# Antibody Fv variants against a Eubacteriales Smr/MutS family protein

Target sequence: MTVDIHGMTAEQAKKTLIQKIERLPKDYGQITVIHGYHAGNRLQTMVRKELKHSRLKRRILTMNAGETILIIE

Starting Fv: VH: QVQLQQSGPRLVRPSQTLSLTCAISGDSITNSKRGWSWIRQSPSRGLEWLGRTLVGSNPENDYAVSVKSRITVNPDTSRNQFTLQLNSVTPEDTALYYCARWTQPGLELYFDYWGQGTLVTVSS VL: QSALTQPASVSGSPGQSITISCTGTSSDVIYIRAVTWYQQHPDKAPKVLLYYLNKRPSGVSSRFSGSKSGNTASLTISGLQAEDQADYHCSSPGDLEPQVFGGGTKLTVL

This is the structural model for those sequences.
């Protein structure tokens, strides 16, 4: 599953991601978050440092600074 | 074909800054499909990733939590190299330091080319 | 801080098969599907053997294979040879860290 949060506020994006996490099957899943790297990194910081959920187990870095992969269990 | 050549001092006193350089040949530091990392190895902690730099149109630095208050990784695009600076070292920073190229064929991430290693001793 | 547990040493005779384990801890859940194995000979840098559990880079012998069961990944070396004597490291992506490494396993070929 890929979720593009460009153009959202950090508050709006966090709410959206929490809803996506909660709707995933009880087995583990994967969400690729496209958050970008321009305009001050606010979305990246929210995804990598501020987002919390009991099902969120890992944040995987890739070669694309504008994305983060969430491992959901 | 791709080579990572390390240089820098092997003895550093406590409280000083450890500085190492990694020169790249056979690839470009600005290659958007690669990351450039520092890794260290000690008998007590084994292999330990320290930090990376992504260079190109979307630059980024990321550091391990254990060292992020003391570490800087700097790219030098004009010399096709990158550096490690680790501040305020203690004897626990004594280790064999490697630079490495990080590659990702899809979601599979690994270090495919490594420098020769530099044993750095932190001691009075 | 090792989130991946490996046996400190394993030994075998030429021609035998041996297995090296890599087990994640429950408090630092490791993504076992993305396990990478490195071989390291004395005084040399590590070299990748397998990535994404069991995928083989070009030039790596089919004697090396990977598998998993539960929270444990395994490296199997079949037809053991003298040049297989080395240290073996498992790794997996951590939380905002490209690789978290196991403590390493020294393989001795007798």
């Amino acid at each position: 599953m890929t979720v593009d949060i460009h153009g959202m506020t950090a508050e709006q994006a966090k709410k959206t991601l929490i809803q996506k996490i909660e709707r995933l099957p009880k087995d583990y899943g994967q969400i690729t978050v496209i958050h970008g790297y321009h305009a001050g990194n606010r979305l990246q910081t929210m995804v990598r440092k501020e987002l919390k959920h009991s099902r969120l187990k890992r944040r995987i870095l890739t070669m694309n600074a504008g994305e983060t992969i969430l491992i959901i269990e | 074909q791709v080579q990572l050549q390390q240089s820098g001092p092997r003895l550093v006193r406590p409280s000083q800054t450890l500085s190492l350089t990694c020169a790249i040949s056979g690839d470009s530091i600005t290659n958007s499909k690669r990351g450039w990392s520092w890794i260290r190895q000690s008998p007590s902690r084994g292999l330990e990733w320290l930090g990376r730099t992504l260079v190109g149109s979307n630059p980024e630095n990321d550091y391990a939590v254990s060292v992020k208050s003391r570490i800087t990784v700097n790219p030098d695009t004009s010399r096709n190299q990158f550096t490690l600076q680790l501040n305020s070292v203690t004897p626990e920073d004594t280790a064999l330091y490697y630079c490495a190229r990080w590659t990702q064929p899809g979601l599979e991430l690994y270090f495919d080319y490594w420098g020769q290693g530099t044993l750095v001793t932190v001691s009075s | 801080q090792s989130a991946l547990t490996q046996p400190a040493s394993v030994s075998g005779s030429p021609g035998q098969s041996i297995t090296i384990s890599c087990t994640g801890t429950s408090s630092d859940v490791i993504y076992i599907r993305a396990v990478t194995w490195y071989q390291q000979h004395p005084d040399k840098a590590p070299k990748v053997l397998l990535y994404y559990l069991n995928k083989r880079p070009s030039g790596v012998s089919s004697r090396f294979s990977g598998s998993k069961s539960g929270n444990t990944a395994s490296l199997t070396i079949s037809g053991l040879q003298a040049e297989d004597q080395a240290d073996y490291h498992c790794s997996s992506p951590g939380d905002l860290e490209p690789q978290v490494f196991g403590g390493g396993t020294k393989l001795t070929v007798l």

The site centres on a target strand, Lys57 to Ile60, and the following loop, which carries Leu61, Thr62 and Met63. Nearby are Gln44 and Arg48 in a helix, and Ile69 and Ile71 in another strand.

Nothing here is measured: both structures and outcomes are computational predictions. Binder residues are marked VH or VL, unmarked residues are the target's, and numbering is sequential along each chain. Each round is compared with the parent sequence, the best design up to that point.

## 1. VH Glu60Ala

VH Glu60Ala, in CDR-H2, is predicted to be neutral and is not kept. Glutamate forms a salt bridge with Arg48, hydrogen-bonds to Gln44 and rests against Ala65, whereas alanine only grazes Ala65. New packing elsewhere, against Tyr37, Ile60 and Ile69, may offset the loss.

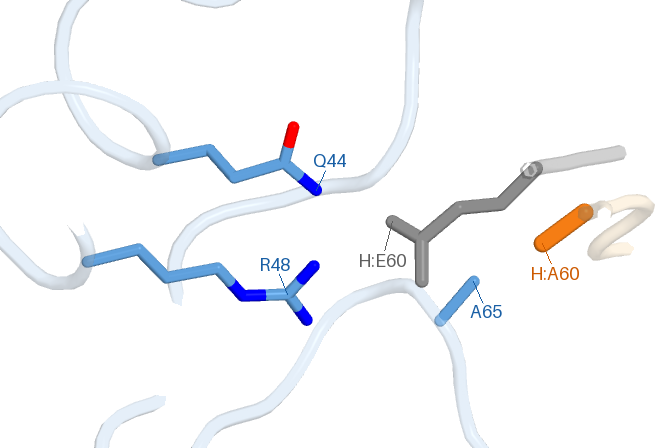
VH Glu60Ala, with the old side chain in gray, the new one in orange, and target Gln44, Arg48 and Ala65 in blue. Only one of the repeated predictions is pictured each time, with dashes for its possible hydrogen bonds; the discussion ignores those that don't recur across predictions.

## 2. VH Glu60Leu

The VH Glu60Leu variant is expected to be a weaker binder and is dropped. Its placement is uncertain. Since alanine gives up the same polar bonds without penalty, the likelier problem is hydrophobic bulk beside Gln44 and Arg48.

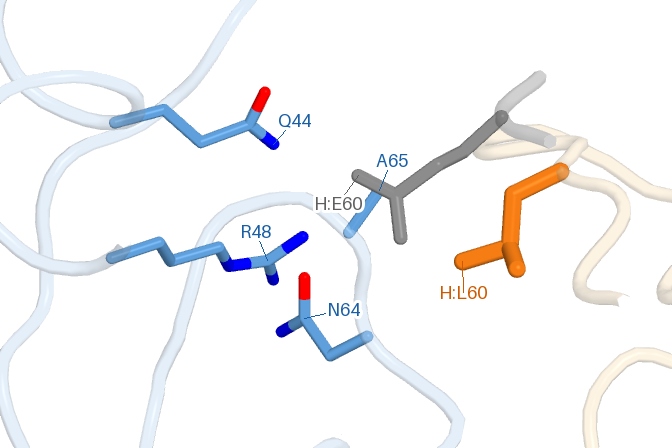
VH Glu60Leu with target Gln44, Arg48, Asn64 and Ala65.

## 3. VL Leu96Tyr

In CDR-L3, VL Leu96Tyr is predicted to be strongly deleterious, so leucine stays. Leucine nestles among Arg48, Arg59 and Leu61 and shares a backbone hydrogen bond with Arg59. The variant has no reliable modelled position, but a broad, rigid ring may fit this spot poorly.

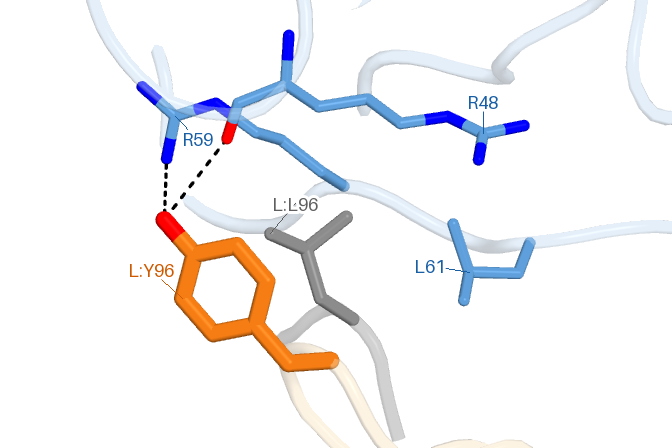
VL Leu96Tyr with target Arg48, Arg59 and Leu61.

## 4. VL Arg33Tyr and VL Leu96Trp

With VL Arg33Tyr and VL Leu96Trp, the Fv is expected to be a much weaker binder, and neither is kept. The CDR-L1 arginine only brushes Tyr28, and the new contacts are unresolved. Round 3 casts suspicion on the aromatic replacement for leucine, though the two effects cannot be separated.

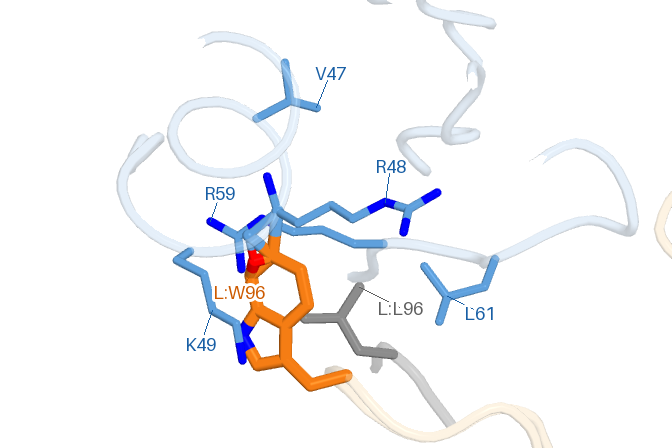
VL Leu96Trp with target Val47, Arg48, Lys49, Arg59 and Leu61.

## 5. VH Arg52Phe

VH Arg52Phe, in CDR-H2, is predicted to be highly deleterious and is discarded. Arginine lies against Leu61 and hydrogen-bonds to the Thr62 backbone. A phenyl ring cannot donate that bond, a plausible cause, although its position is unclear.

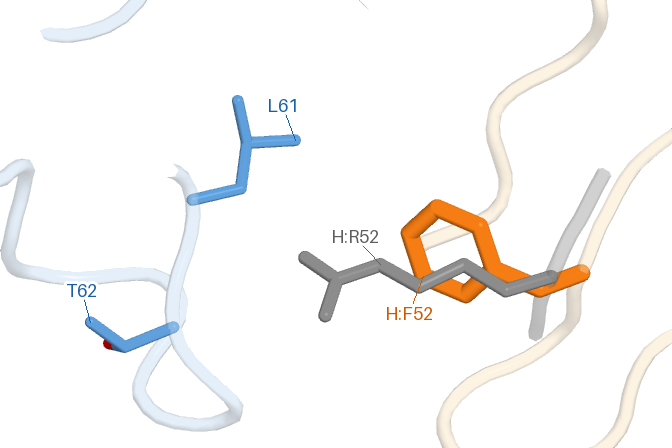
VH Arg52Phe with target Leu61 and Thr62.

## 6. VH Arg52Tyr

The VH Arg52Tyr variant is also expected to be a far weaker binder, and arginine remains. No dependable arrangement emerges. Tyrosine's hydroxyl can donate a hydrogen bond, but on a stiff ring it may not reach Thr62 as flexible arginine does.

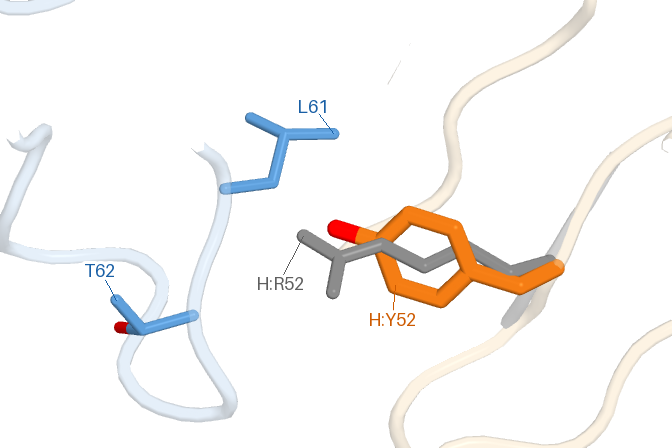
VH Arg52Tyr, overlaid on the parent's pose, with target Leu61 and Thr62.

## 7. VH Gln104Tyr and VL Asp95Gln

Together, VH Gln104Tyr and VL Asp95Gln are predicted to be strongly deleterious and are dropped. In the parent sequence, the CDR-H3 glutamine hardly meets Met63, while the CDR-L3 aspartate touches Arg58 and engages Arg59 through a salt bridge and a hydrogen bond to its backbone. The variant cannot be placed reliably; lost charge beside the arginines or added bulk near Met63 could be responsible.

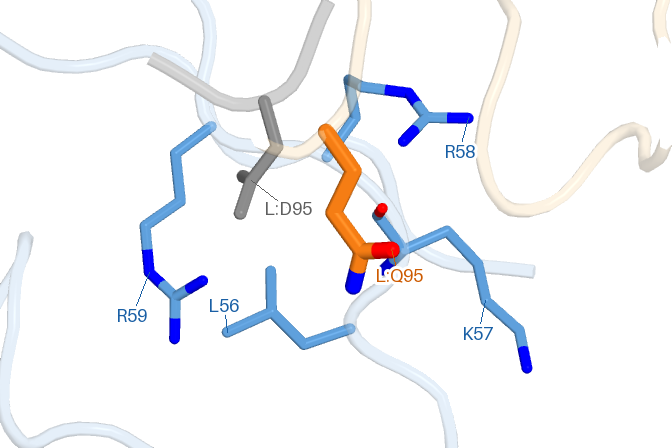
VL Asp95Gln, overlaid on the parent's pose, with target Leu56 to Arg59.

## 8. VH Trp102Leu and VH Gln104Gly

The CDR-H3 pair VH Trp102Leu and VH Gln104Gly is predicted to be beneficial, and both enter the parent sequence. Tryptophan spans Leu61, Thr62 and Met63; leucine keeps only Met63, which glycine, like glutamine, merely skims.

Elsewhere, VH Leu107 gains Ile69, VH Leu109 gains Met63 and VL Tyr31 gains Ile60. VH Arg52 and VH Asp62 leave Leu61, and VL Asp95 loses its salt bridge. Smaller residues may let the loop settle onto hydrophobic surface, but neither substitution can be credited alone.

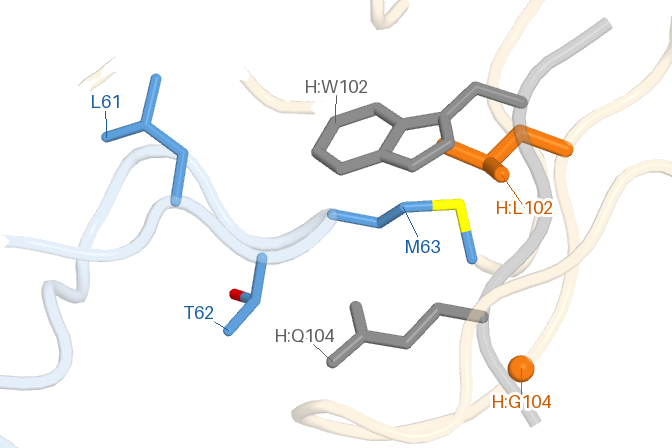
VH Trp102Leu and VH Gln104Gly with target Leu61, Thr62 and Met63.

## 9. VL Tyr31Leu

With VL Tyr31Leu in CDR-L1, the Fv is expected to be a stronger binder and becomes the parent sequence. Leucine retains tyrosine's contacts with Ile60 and Ile71 and adds Arg58. VL Asp28 gains a salt bridge to Arg58, VL Ile30 reaches Gly29, and Leu61 regains VH Asp62 while losing VL Pro98. The compact aliphatic side chain may let this loop sit closer.

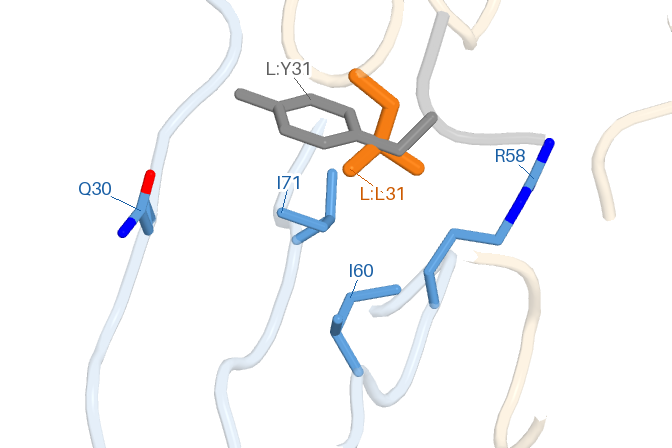
VL Tyr31Leu with target Gln30, Arg58, Ile60 and Ile71.

## 10. VL Ile30Arg

The predicted effect of VL Ile30Arg is neutral, so isoleucine stays. Packing against Tyr28, Gly29 and Ile71 gives way to a hydrogen bond with the Asp27 backbone and contact with Glu73, apparently an even trade for CDR-L1.

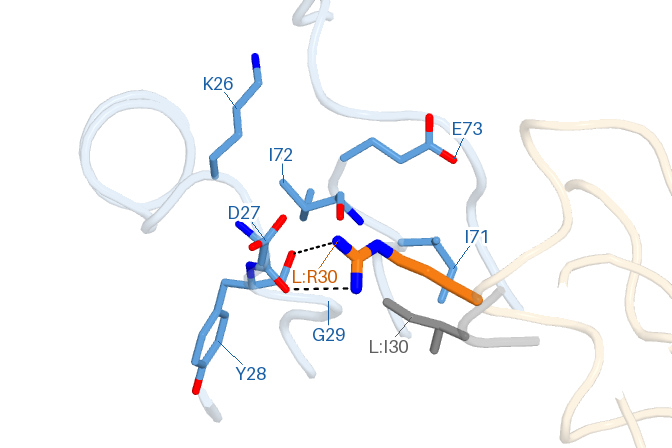
VL Ile30Arg with target Lys26 to Gly29 and Ile71 to Glu73.

## 11. VL Ser27Leu

VL Ser27Leu, in CDR-L1, is expected to leave binding about the same and is not kept. Serine scarcely reaches Arg58 and leucine finds no lasting partner, so the added hydrophobic surface seems to go unused.

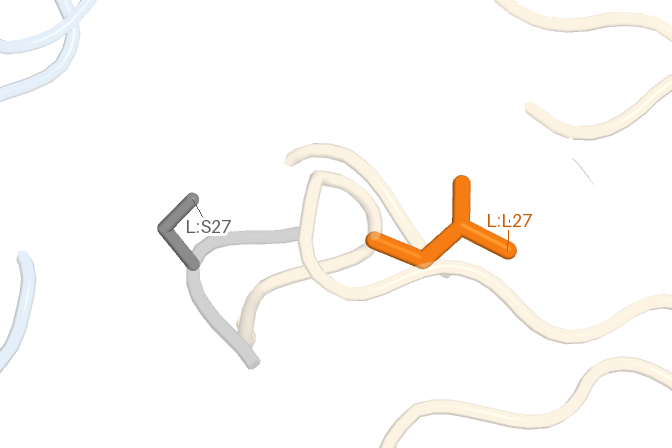
VL Ser27Leu, with the parent overlaid on the new pose and no target residue near enough to draw.

## 12. VH Leu54Val and VL Leu96Trp

Combining VH Leu54Val with VL Leu96Trp is predicted to be highly deleterious, and both leucines stay. The shorter valine in CDR-H2 nearly loses Met63. Tryptophan preserves the Arg48 and Arg59 contacts, backbone bond included, but loses Leu61, while VH Glu60 loses its bond to Gln44. Poorer cover of the target's hydrophobic loop, from either substitution, may explain the result.

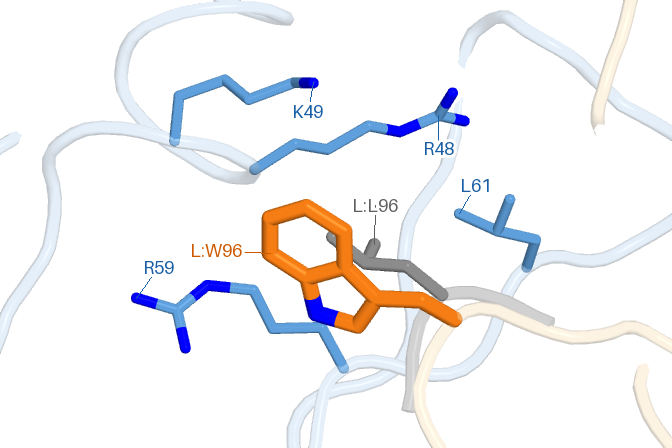
VL Leu96Trp with target Arg48, Lys49, Arg59 and Leu61.

## 13. VH Asn58Gly and VL Val29Ala

VH Asn58Gly and VL Val29Ala are jointly predicted to be neutral and are not carried forward. Glycine gives up asparagine's hydrogen bond and packing with Tyr37, but its CDR-H2 neighbour VH Ser57 gains bonds to the Met63 and Ala65 backbones, perhaps compensating. At VL 29, neither residue holds a steady contact.

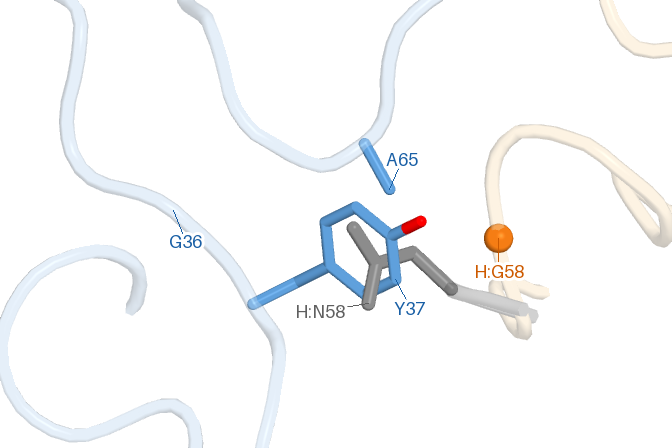
VH Asn58Gly with target Gly36, Tyr37 and Ala65.

## 14. VL Pro98Val

The VL Pro98Val variant is expected to be a stronger binder and becomes the parent sequence. Proline in CDR-L3 only grazes Leu61, whereas valine packs against it. Its branched side chain probably extends the hydrophobic cover supplied by VL Leu96.

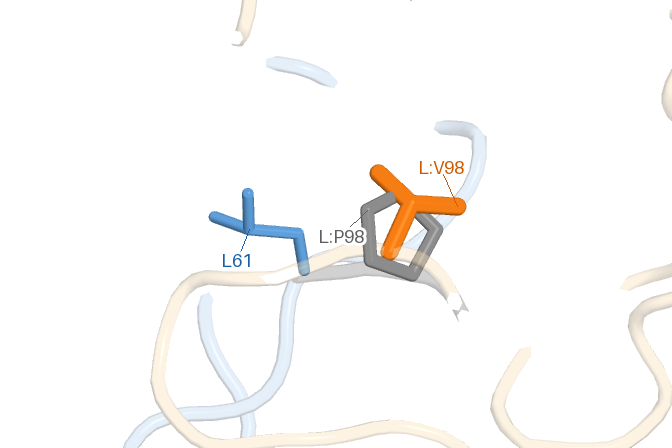
VL Pro98Val with target Leu61.

## 15. VH Arg52Leu

VH Arg52Leu is predicted to be deleterious and is discarded. The hydrogen bond to the Thr62 backbone disappears, and leucine makes no consistent contact in return. Together with the larger penalties for aromatics, this suggests that arginine's reach and donor groups matter.

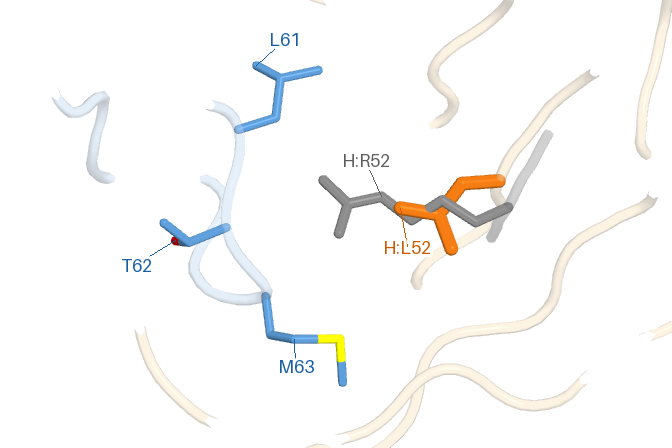
VH Arg52Leu with target Leu61, Thr62 and Met63.

## 16. VL Ile30Leu

With VL Ile30Leu, the Fv is expected to be a comparable binder, and the parent sequence stands. Leucine keeps Gly29 and exchanges Ile71 for Tyr28, seemingly shifting the packing without improving it.

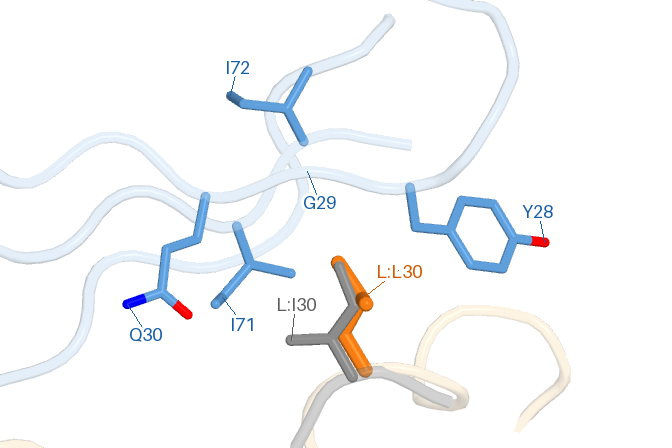
VL Ile30Leu with target Tyr28, Gly29, Gln30, Ile71 and Ile72.

## 17. VL Ile30Gly

VL Ile30Gly is predicted to be neutral and is not kept. Contacts with Gly29 and Ile71 vanish, and VL Val98 loses Leu61. The contacts do not explain why these losses are tolerated.

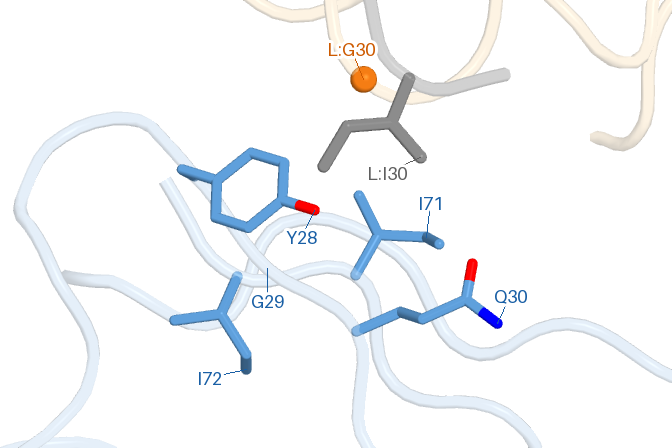
VL Ile30Gly with target Tyr28, Gly29, Gln30, Ile71 and Ile72.

## The best design

The round 14 design carries VH Trp102Leu, VH Gln104Gly, VL Tyr31Leu and VL Pro98Val. It is expected to be a much stronger binder than the starting Fv, and its interface is modelled with confidence.

Final Fv: VH: QVQLQQSGPRLVRPSQTLSLTCAISGDSITNSKRGWSWIRQSPSRGLEWLGRTLVGSNPENDYAVSVKSRITVNPDTSRNQFTLQLNSVTPEDTALYYCARLTGPGLELYFDYWGQGTLVTVSS VL: QSALTQPASVSGSPGQSITISCTGTSSDVILIRAVTWYQQHPDKAPKVLLYYLNKRPSGVSSRFSGSKSGNTASLTISGLQAEDQADYHCSSPGDLEVQVFGGGTKLTVL

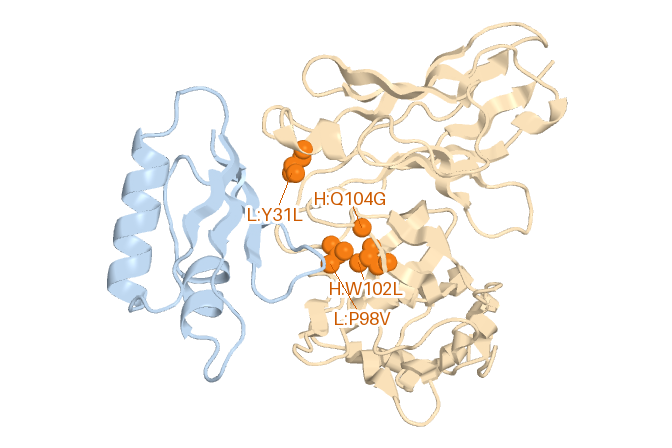
The final complex, with the target in pale blue, the binder in pale orange and the side chains that differ from the start as orange spheres.

## What this target wants from a binder

The predictions favor medium-sized aliphatic side chains over the target's hydrophobic patch: VL Leu31 on Ile60 and Ile71, VL Leu96 and VL Val98 on Leu61, VH Leu107 on Ile60 and Ile69, and leucines at VH 54, 102 and 109 around Met63.

They also favor polar partners for the target's backbone, most clearly arginine at VH 52 for Thr62. VL Asp95 and the VL Leu96 main chain bond to the Arg59 backbone. VL Asp28 and VH Glu60 complement the charges of Arg58 and Arg48, although alanine is tolerated at VH 60. The substitutions tried at VL 27 and VL 30 make little predicted difference.

The predictions argue against aromatics at VL 96, aromatics or leucine at VH 52, and leucine at VH 60. VH Leu54Val, VH Gln104Tyr and VL Asp95Gln warrant caution, but each appears only in a pair, so its own cost is unknown.